Single-residue mutants of an antibody Fv against a halobacterial TrmB-domain protein

The target is the transcription regulator TrmB N-terminal domain-containing protein from Halobacteria.

Target sequence (residues cited without a prefix): MSEKQRTLENLLVDEQEISEEILHDLLADYIGIGKQSGDLIPQQPFRELTAKEKVVIVLLSQRARHELDMVETEWMTPTEISDQSGVKKGTIYPTVRELDNDGIVEDDDGSYRIPAHGLQEAREYIDGGGNNE

Starting Fv (heavy chain H: and light chain L:, each numbered sequentially): VH: EVQLVESGGGLVQPGGSLKLSCAASGFNSSNSVANWVRQAPGKGLEWVARIRPKSHGSDTYYADSVKDRFTISRDDSKNTAYLQMNNLKTEDTAVYYCARRLEGGRKVYFYWGQGTLVTVSS VL: QTVVTQEPSLTVSPGGTVTLTCGSSTGAVTTGNHANWVQQKPGQAPRGLIGSTSSRYSGTPARFSGSLLGGKAALTLSGVQPEDEAEYYCLLFFIRPWVFGGGTKLTVL

Predicted structure:
């Protein structure tokens, strides 16, 4: 028998599969993605979300569309987030700042995304009913 | 700084095969989308094939004109993307350019190689 | 199938201003199409000038600017130089494929 136990290989994970599972679990109740257009199609539960939750769902949807090769980047401007979420742009700015402080979102020169390491935090936020900040 | 060097072009008869290479330096090619773009003599630029980074499953996509004849691939240990071209036709005669963009950035930019000429002629 | 349309040719005097346009058969061009403008001189490889609608590549002269104009992507050259005589391609992203325009031959006379 091989005595070279591959215990370190048990630590290996498929990052893409984990990301896709998290994205599906978070998004499935709130949005669909148009197969041909790539447009977000909000479902009824999305309309009842807070502004902060809507922003999280839209940014997660951008990651999902990027995984599906429907957009070229995970990053969104505040204008793009406002257009997709229906949240007014004046609310977007403080909201993304709060999400950045919470470690869910990151900023690069006025564009925002939920990075891979922020997916678990986003899951906990949405599953916990949008913890107050 | 960033350089892309294509190679493997040449003269081939219809029905023949060639494999093009695009060697990259000056950036982390493993986090890049590799594209092949061609330009027939006296014509404009035409997108041919695309391969995503391994982190996105190395998914591929092809123009209809080359689908099932061309295969794009990557070897990130060599910072190189490839285009295997089979069953070549005279209309495949073109300069083939490698064009790459890095994933993760908010802006979408392409780096271009110098091109390699493929001539398909009897 | 998606078509990207550019003026086939334009002429401008040295020091003049010219605007090249890039339209899409699917509708208005938006920031989501990530318009790229590429310069190509005879016998040379393409050179990126503008990406993501309006962002200059490193080394792109300030006389080149990109924008959205009237539902199209636009490349404006202000203070055109003789060396700007070239073919200019726009490149737009649609779901999964990038699509090139037919190119604009800019003549500087």
């Amino acid at each position: 028998m091989s005595e070279k136990q591959r215990t370190l290989e048990n630590l290996l994970v498929d990052e893409q599969e984990i990301s896709e599972e998290i994205l599906h679990d978070l998004l499935a109740d709130y949005i669909g993605i148009g197969k041909q257009s790539g447009d977000l199609i909000p479902q009824q539960p999305f309309r009842e979300l807070t502004a902060k939750e809507k922003v999280v769902i839209v940014l997660l949807s951008q990651r999902a569309r990027h995984e599906l090769d429907m957009v070229e980047t995970e990053w969104m401007t505040p204008t793009e987030i406002s257009d997709q979420s229906g949240v007014k742009k004046g609310t977007i700015y403080p909201t993304v700042r709060e999400l950045d402080n919470d470690g869910i979102v990151e900023d690069d020169d006025g564009s925002y995304r939920i990075p891979a390491h922020g997916l678990q935090e986003a899951r906990e936020y949405i599953d916990g009913g949008g913890n107050n900040e | 700084e960033v350089q892309l060097v294509e190679s493997g072009g040449g003269l081939v008869q219809p029905g023949g095969s060639l494999k093009l290479s695009c060697a990259a330096s000056g950036f982390n090619s493993s986090n890049s989308v590799a594209n092949w773009v061609r330009q027939a003599p006296g014509k404009g630029l035409e997108w041919v094939a695309r391969i995503r980074p391994k982190s996105h499953g190395s998914d591929t996509y092809y123009a209809d004109s080359v689908k099932d004849r061309f295969t794009i691939s990557r070897d990130d240990s060599k910072n190189t993307a490839y285009l295997q071209m089979n069953n070549l036709k005279t209309e495949d005669t073109a300069v083939y350019y490698c064009a790459r963009r890095l994933e993760g950035g908010r802006k979408v930019y392409f780096y271009w190689g110098q091109g390699t000429l493929v001539t398909v002629s009897s | 199938q998606t078509v990207v349309t550019q003026e086939p040719s334009l002429t401008v005097s040295p020091g003049g201003t010219v605007t090249l346009t890039c339209g899409s058969s699917t509708g208005a061009v938006t920031t989501g199409n990530h318009a790229n403008w590429v310069q190509q001189k005879p016998g040379q490889a393409p050179r990126g000038l503008i990406g993501s609608t309006s962002s200059r590549y490193s080394g792109t002269p300030a006389r080149f600017s990109g924008s959205l104009l009237g539902g199209k992507a636009a490349l404006t050259l202000s203070g055109v130089q003789p060396e700007d005589e070239a073919e200019y391609y726009c490149l737009l992203f649609f779901i999964r494929p990038w699509v090139f325009g037919g190119g604009t031959k800019l003549t500087v006379l």

Every structure and outcome below reflects a computed view of the interface, and none is a laboratory measurement.

The first mutant changes L:phenylalanine 93 to leucine in CDR-L3, where the ring rests against Met70, Val71 and Glu72. With this replacement, the binder is predicted to end up binding far worse. The mutant cannot be placed on the target with confidence, so its contacts are unknown. Leucine may be too small to cover the stretch that the flat ring spans. The starting design remains the reference, the best design so far and the parent of the next mutant.

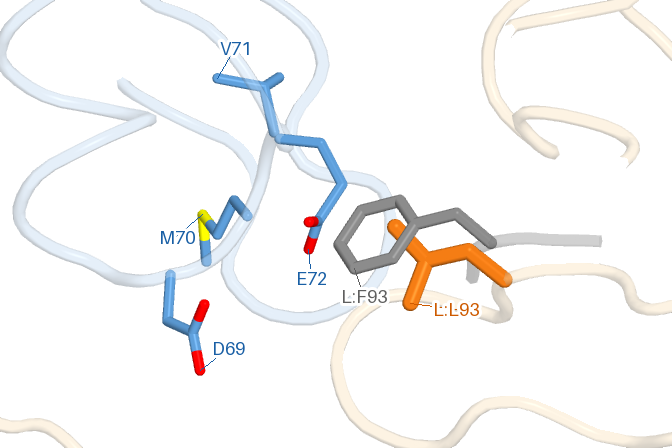
L:Phenylalanine 93 to leucine, overlaid on the reference pose near Met70, Val71 and Glu72, with the old side chain gray, the new one orange and target residues blue. Dashes in these pictures mark polar contacts in a single prediction; some don't hold up in repeat predictions, and the text doesn't count them.

In CDR-L1, L:histidine 34 to tyrosine replaces a ring that lies against Glu72. According to the prediction, this makes the binder better at holding the target. L:Tyr34 contacts Val71, Glu72 and Thr73 and forms a hydrogen bond to the Glu72 backbone. Its longer reach and its hydroxyl probably let it fit this target loop more closely. The mutant becomes the reference.

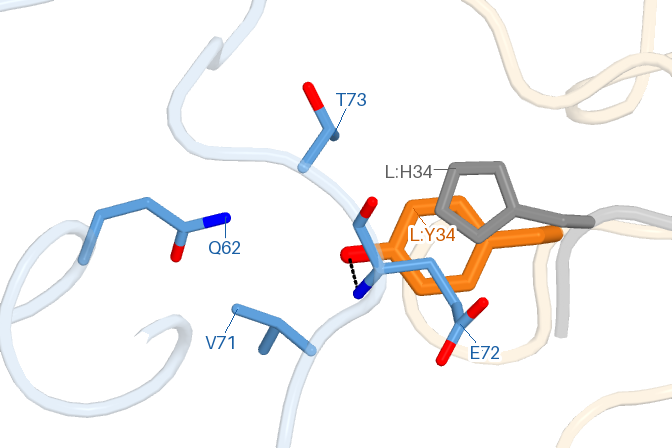
L:Histidine 34 to tyrosine, with target Gln62, Val71, Glu72 and Thr73.

The next replacement, L:tyrosine 34 to leucine, puts an aliphatic group in place of the ring that runs along Val71 to Thr73 and bonds to the Glu72 backbone. When it is introduced into the reference, predicted binding is greatly weakened. L:Leu34 touches only Glu72 and makes no hydrogen bond, which suggests that hydrophobic character cannot substitute for the reach and polar tip of tyrosine. L:Tyr34 is retained.

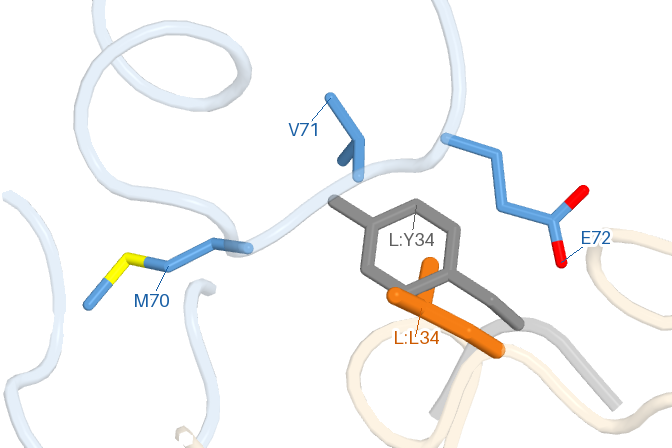
L:Tyrosine 34 to leucine, with the reference binder overlaid on the mutant pose near target Met70, Val71 and Glu72.

In CDR-H3, H:arginine 101 to alanine shortens a side chain that lies against Glu72, pairs with its carboxylate and hydrogen-bonds to its backbone. The alanine form is expected to grip the target less tightly. H:Ala101 has no consistent contact with the target, presumably because a methyl group offers neither the length nor the charge to engage the glutamate. The reference is unchanged.

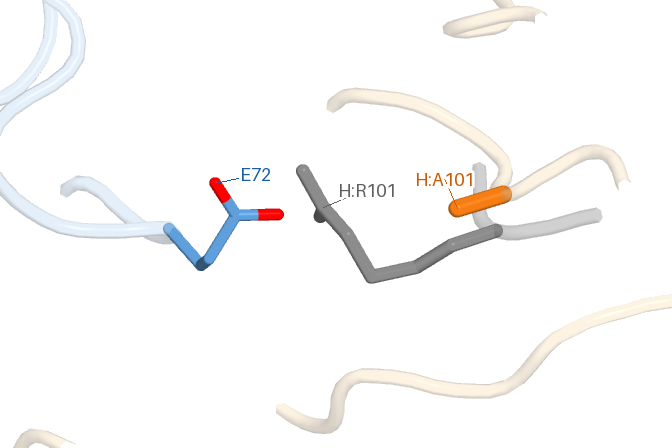
H:Arginine 101 to alanine, with target Glu72.

In CDR-H2, H:arginine 52 to histidine alters a residue that hydrogen-bonds to the backbone of His66 and Glu67 and lies against Asp69 in a salt bridge. As modelled, the binder ends up binding far worse. No reliable arrangement of the complex emerges, so the explanation is tentative. A shorter, mostly neutral histidine is unlikely to bridge the carbonyls at the end of the target helix and the nearby acid as arginine does. H:Arg52 stays.

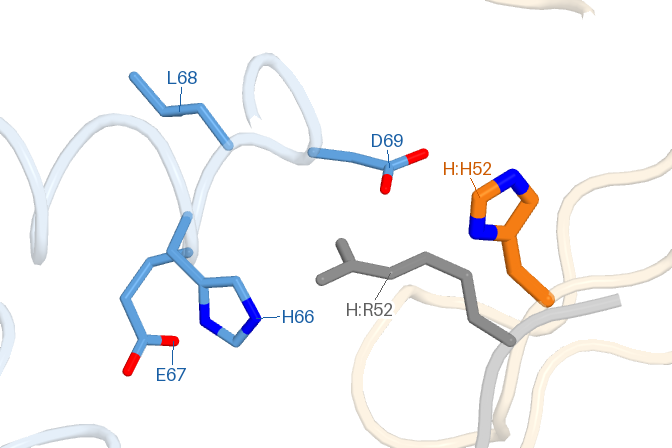
H:Arginine 52 to histidine, with target His66, Glu67, Leu68 and Asp69.

The mutant H:arginine 106 to leucine concerns a CDR-H3 residue that contacts Trp75, Asp108, Asp109 and Ser111, forming salt bridges with the aspartates. The prediction finds the binder about as good at holding the target as before. H:Leu106 gives up the ion pairs but still rests on Trp75 and Asp108. The charges may contribute little net benefit, as is common where water competes for them. The replacement is not carried forward.

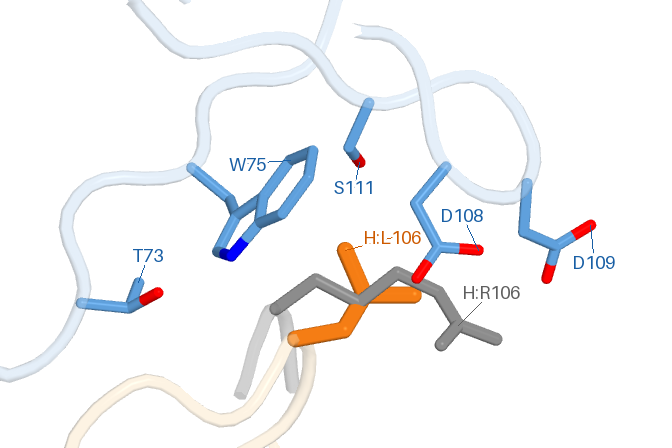
H:Arginine 106 to leucine, with target Trp75, Asp108, Asp109 and Ser111.

In the same loop, H:glutamate 103 to aspartate takes one methylene from an acid that hydrogen-bonds to His66. Introduced into the reference, it leaves computed binding essentially unchanged. H:Asp103 makes the same hydrogen bond, so the histidine appears to be within reach of either carboxylate. The reference keeps H:Glu103.

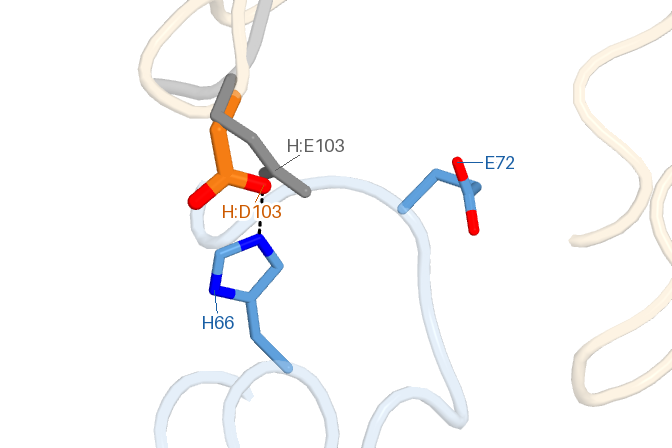
H:Glutamate 103 to aspartate, with target His66 and Glu72.

The replacement H:serine 55 to arginine falls at a CDR-H2 position whose backbone hydrogen-bonds to Gln16. The arginine form is predicted to grip the target about as tightly. H:Arg55 only grazes Gln16, and the hydrogen bond is no longer seen. The position seems peripheral, with no acidic partner found for the added charge, and H:Ser55 is kept.

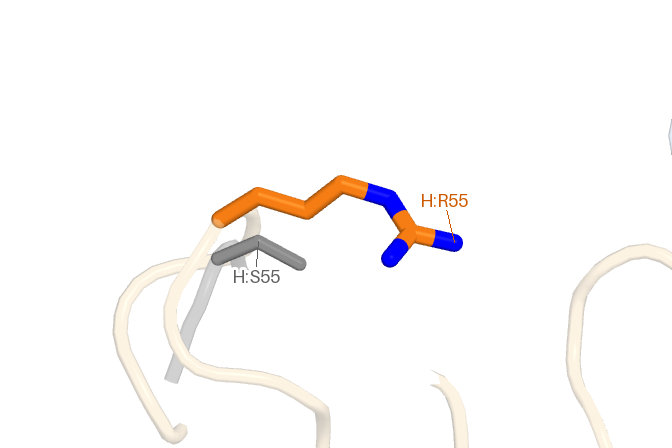
H:Serine 55 to arginine, with no target residue near enough to be drawn.

With H:arginine 101 to lysine, an amine replaces the guanidinium group of the residue that lies along Glu72 and binds its carboxylate and backbone. The binder ends up binding better in the prediction. H:Lys101 preserves the salt bridge and the backbone hydrogen bond, although the packing against Glu72 is gone. The contacts do not explain the gain, but a compact cation may sit more easily beside a glutamate that other binder residues also surround. This mutant, which also carries L:Tyr34, becomes the reference.

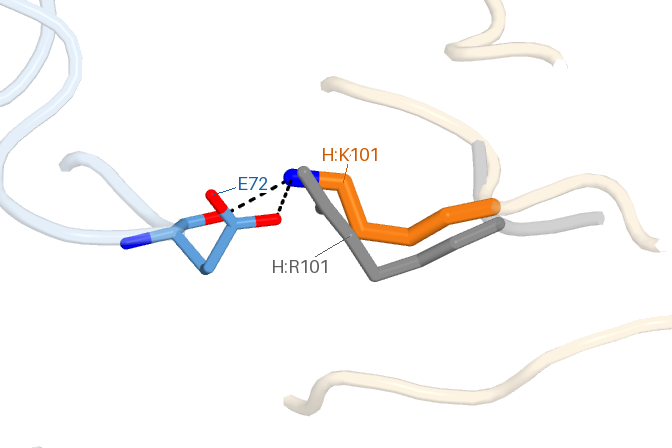
H:Arginine 101 to lysine, with target Glu72.

Further along CDR-H3, H:valine 108 to lysine exchanges a small branched residue touching Glu72 for a long, charged one. When it enters the reference, modelled binding is sharply weakened. H:Lys108 does not pair with Glu72 and merely brushes Trp75 and Ser111. Salt bridges from H:Arg50 to Glu72 and from H:Arg106 to Asp109 disappear, as does the backbone hydrogen bond from H:Gly105 to Thr73. These losses suggest that lysine disturbs the seating of the whole loop. H:Val108 is retained.

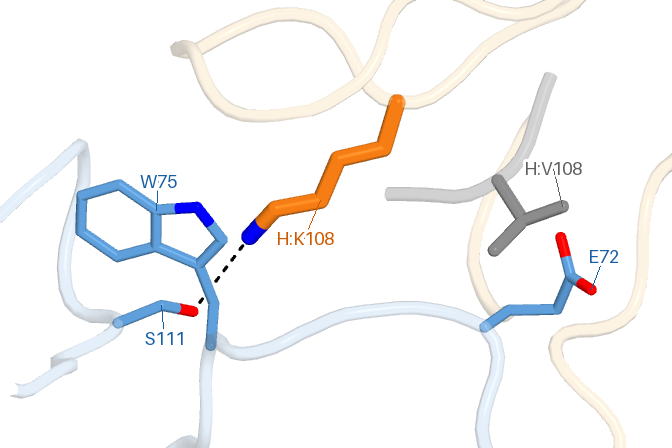
H:Valine 108 to lysine, with target Glu72, Trp75 and Ser111.

The mutant H:arginine 106 to proline places a cyclic residue where arginine touches Trp75 and Ser111 and pairs with Asp108 and Asp109. According to the prediction, it makes the binder better at holding the target. H:Pro106 sits against Trp75 and Asp108 without salt bridges. Elsewhere, H:His56 gains a hydrogen bond to Glu67, and H:Val108 loses its close contact with Glu72. Since leucine touches the same target residues without benefit, the gain plausibly comes from proline restraining the loop in a suitable shape. H:Pro106 joins the reference.

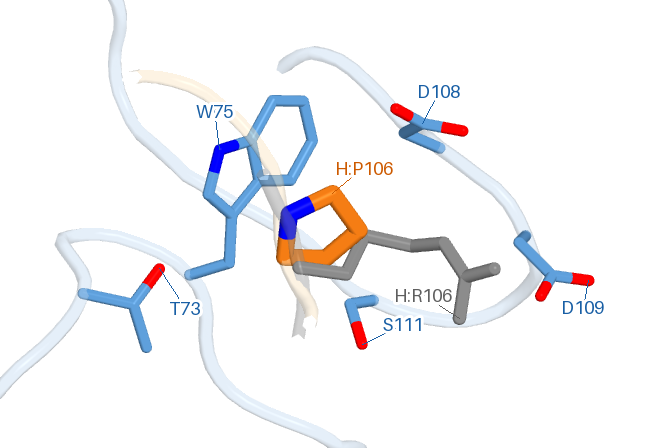
H:Arginine 106 to proline, with target Trp75, Asp108, Asp109 and Ser111.

The replacement H:lysine 101 to tyrosine substitutes a neutral ring for the cation that binds the side chain and backbone of Glu72. The tyrosine form is computed to grip the target less tightly. H:Tyr101 contacts Glu72 and hydrogen-bonds to it, but the salt bridge is absent. H:Glu103 also loses its bond to His66, and L:Phe93 its contact with Met70. Taken with the alanine result, this points to a need for positive charge here, and the bulky ring may also displace its neighbours. H:Lys101 stays.

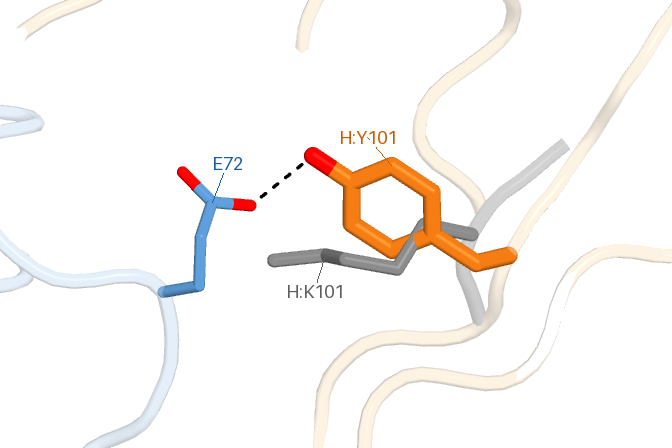
H:Lysine 101 to tyrosine, with target Glu72.

In CDR-H3, H:glycine 105 to leucine adds a side chain to a residue whose backbone hydrogen-bonds to Thr73. The binder is expected to end up binding about as well as before. H:Leu105 keeps that bond and adds no contact, while the bond from H:His56 to Glu67 is lost. An interaction made through the main chain probably explains the tolerance. The reference keeps glycine.

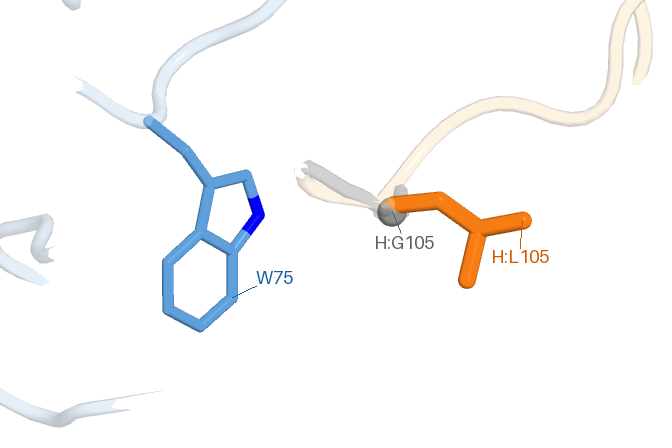
H:Glycine 105 to leucine, with target Trp75.

The mutant L:tyrosine 34 to phenylalanine removes the hydroxyl from the residue that covers Val71, Glu72 and Thr73 and bonds to the Glu72 backbone. The prediction has this binder worse at holding the target. L:Phe34 covers the same residues but lacks the hydrogen bond, which implicates the hydroxyl directly. The larger penalty for leucine suggests that the ring contributes as well. L:Tyr34 is kept.

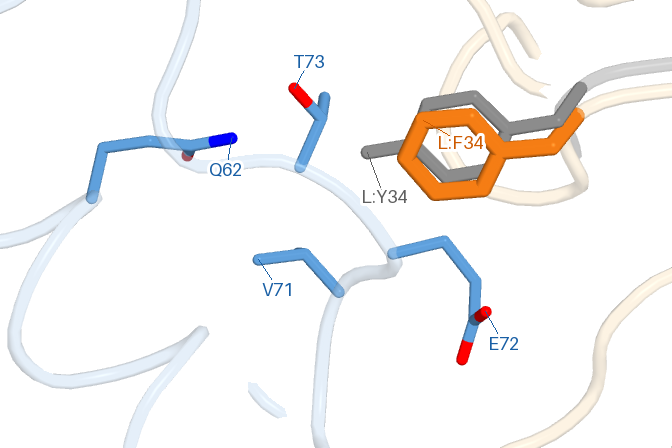
L:Tyrosine 34 to phenylalanine, with target Gln62, Val71, Glu72 and Thr73.

The replacement H:valine 108 to methionine lengthens a nonpolar side chain that makes only glancing contact with Glu72 in the current reference. When it is introduced, predicted binding is greatly weakened. H:Met108 lies against Glu72 and Thr73, and H:Lys107 gains a salt bridge to Asp109, so the contacts alone do not account for the loss. As lysine also fares badly, a short, branched residue may be needed to support the shape of CDR-H3. H:Val108 remains.

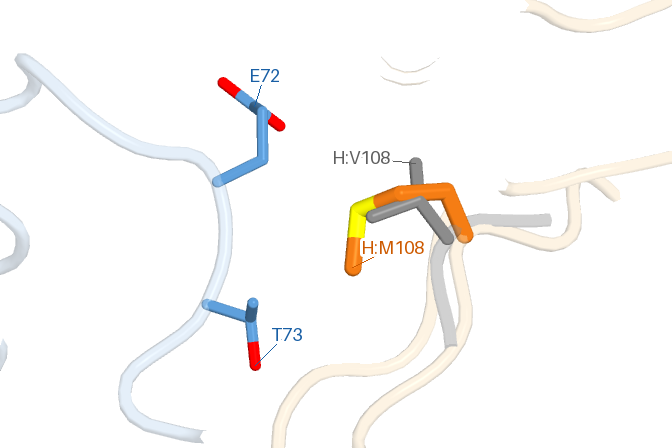
H:Valine 108 to methionine, with target Glu72 and Thr73.

The best design overall combines L:histidine 34 to tyrosine, H:arginine 101 to lysine and H:arginine 106 to proline. It is predicted to bind far better than the starting Fv, and its interface is modelled with confidence.

Final Fv: VH: EVQLVESGGGLVQPGGSLKLSCAASGFNSSNSVANWVRQAPGKGLEWVARIRPKSHGSDTYYADSVKDRFTISRDDSKNTAYLQMNNLKTEDTAVYYCARKLEGGPKVYFYWGQGTLVTVSS VL: QTVVTQEPSLTVSPGGTVTLTCGSSTGAVTTGNYANWVQQKPGQAPRGLIGSTSSRYSGTPARFSGSLLGGKAALTLSGVQPEDEAEYYCLLFFIRPWVFGGGTKLTVL

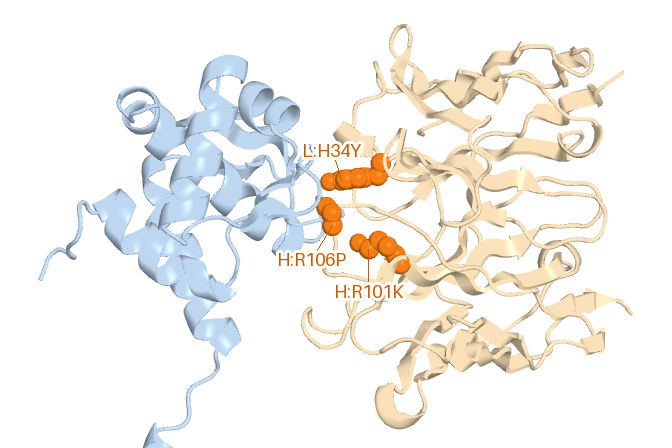
The final complex, with the target pale blue, the binder pale orange and the side chains that differ from the start as orange spheres.

The predictions favor a binder that meets the target loop from Asp69 to Thr73 with positive charges and aromatic rings. H:Arg50, H:Arg52 and L:Arg96 pair with Asp69, while H:Arg50 and H:Lys101 pair with Glu72. Arginine is strongly preferred to histidine at H:52, where it also binds the target backbone, and H:101 favors a cation, lysine above arginine. L:Phe93 and L:Tyr34 supply rings along the same loop, with the tyrosine adding a hydrogen bond. L:Ile95 and L:Trp98 extend this packing, although they, like H:Arg50 and L:Arg96, are not varied here.

Beside Trp75 and Asp108, the predictions favor proline at H:106 over arginine or leucine. The replacements tried at H:55, H:103 and H:105 make little difference. The changes to avoid, by the same predictions, are leucine in place of the rings at L:34 and L:93, removal of the L:Tyr34 hydroxyl, loss of the positive charge at H:52 or H:101, and a long side chain at H:108, even one that adds contacts.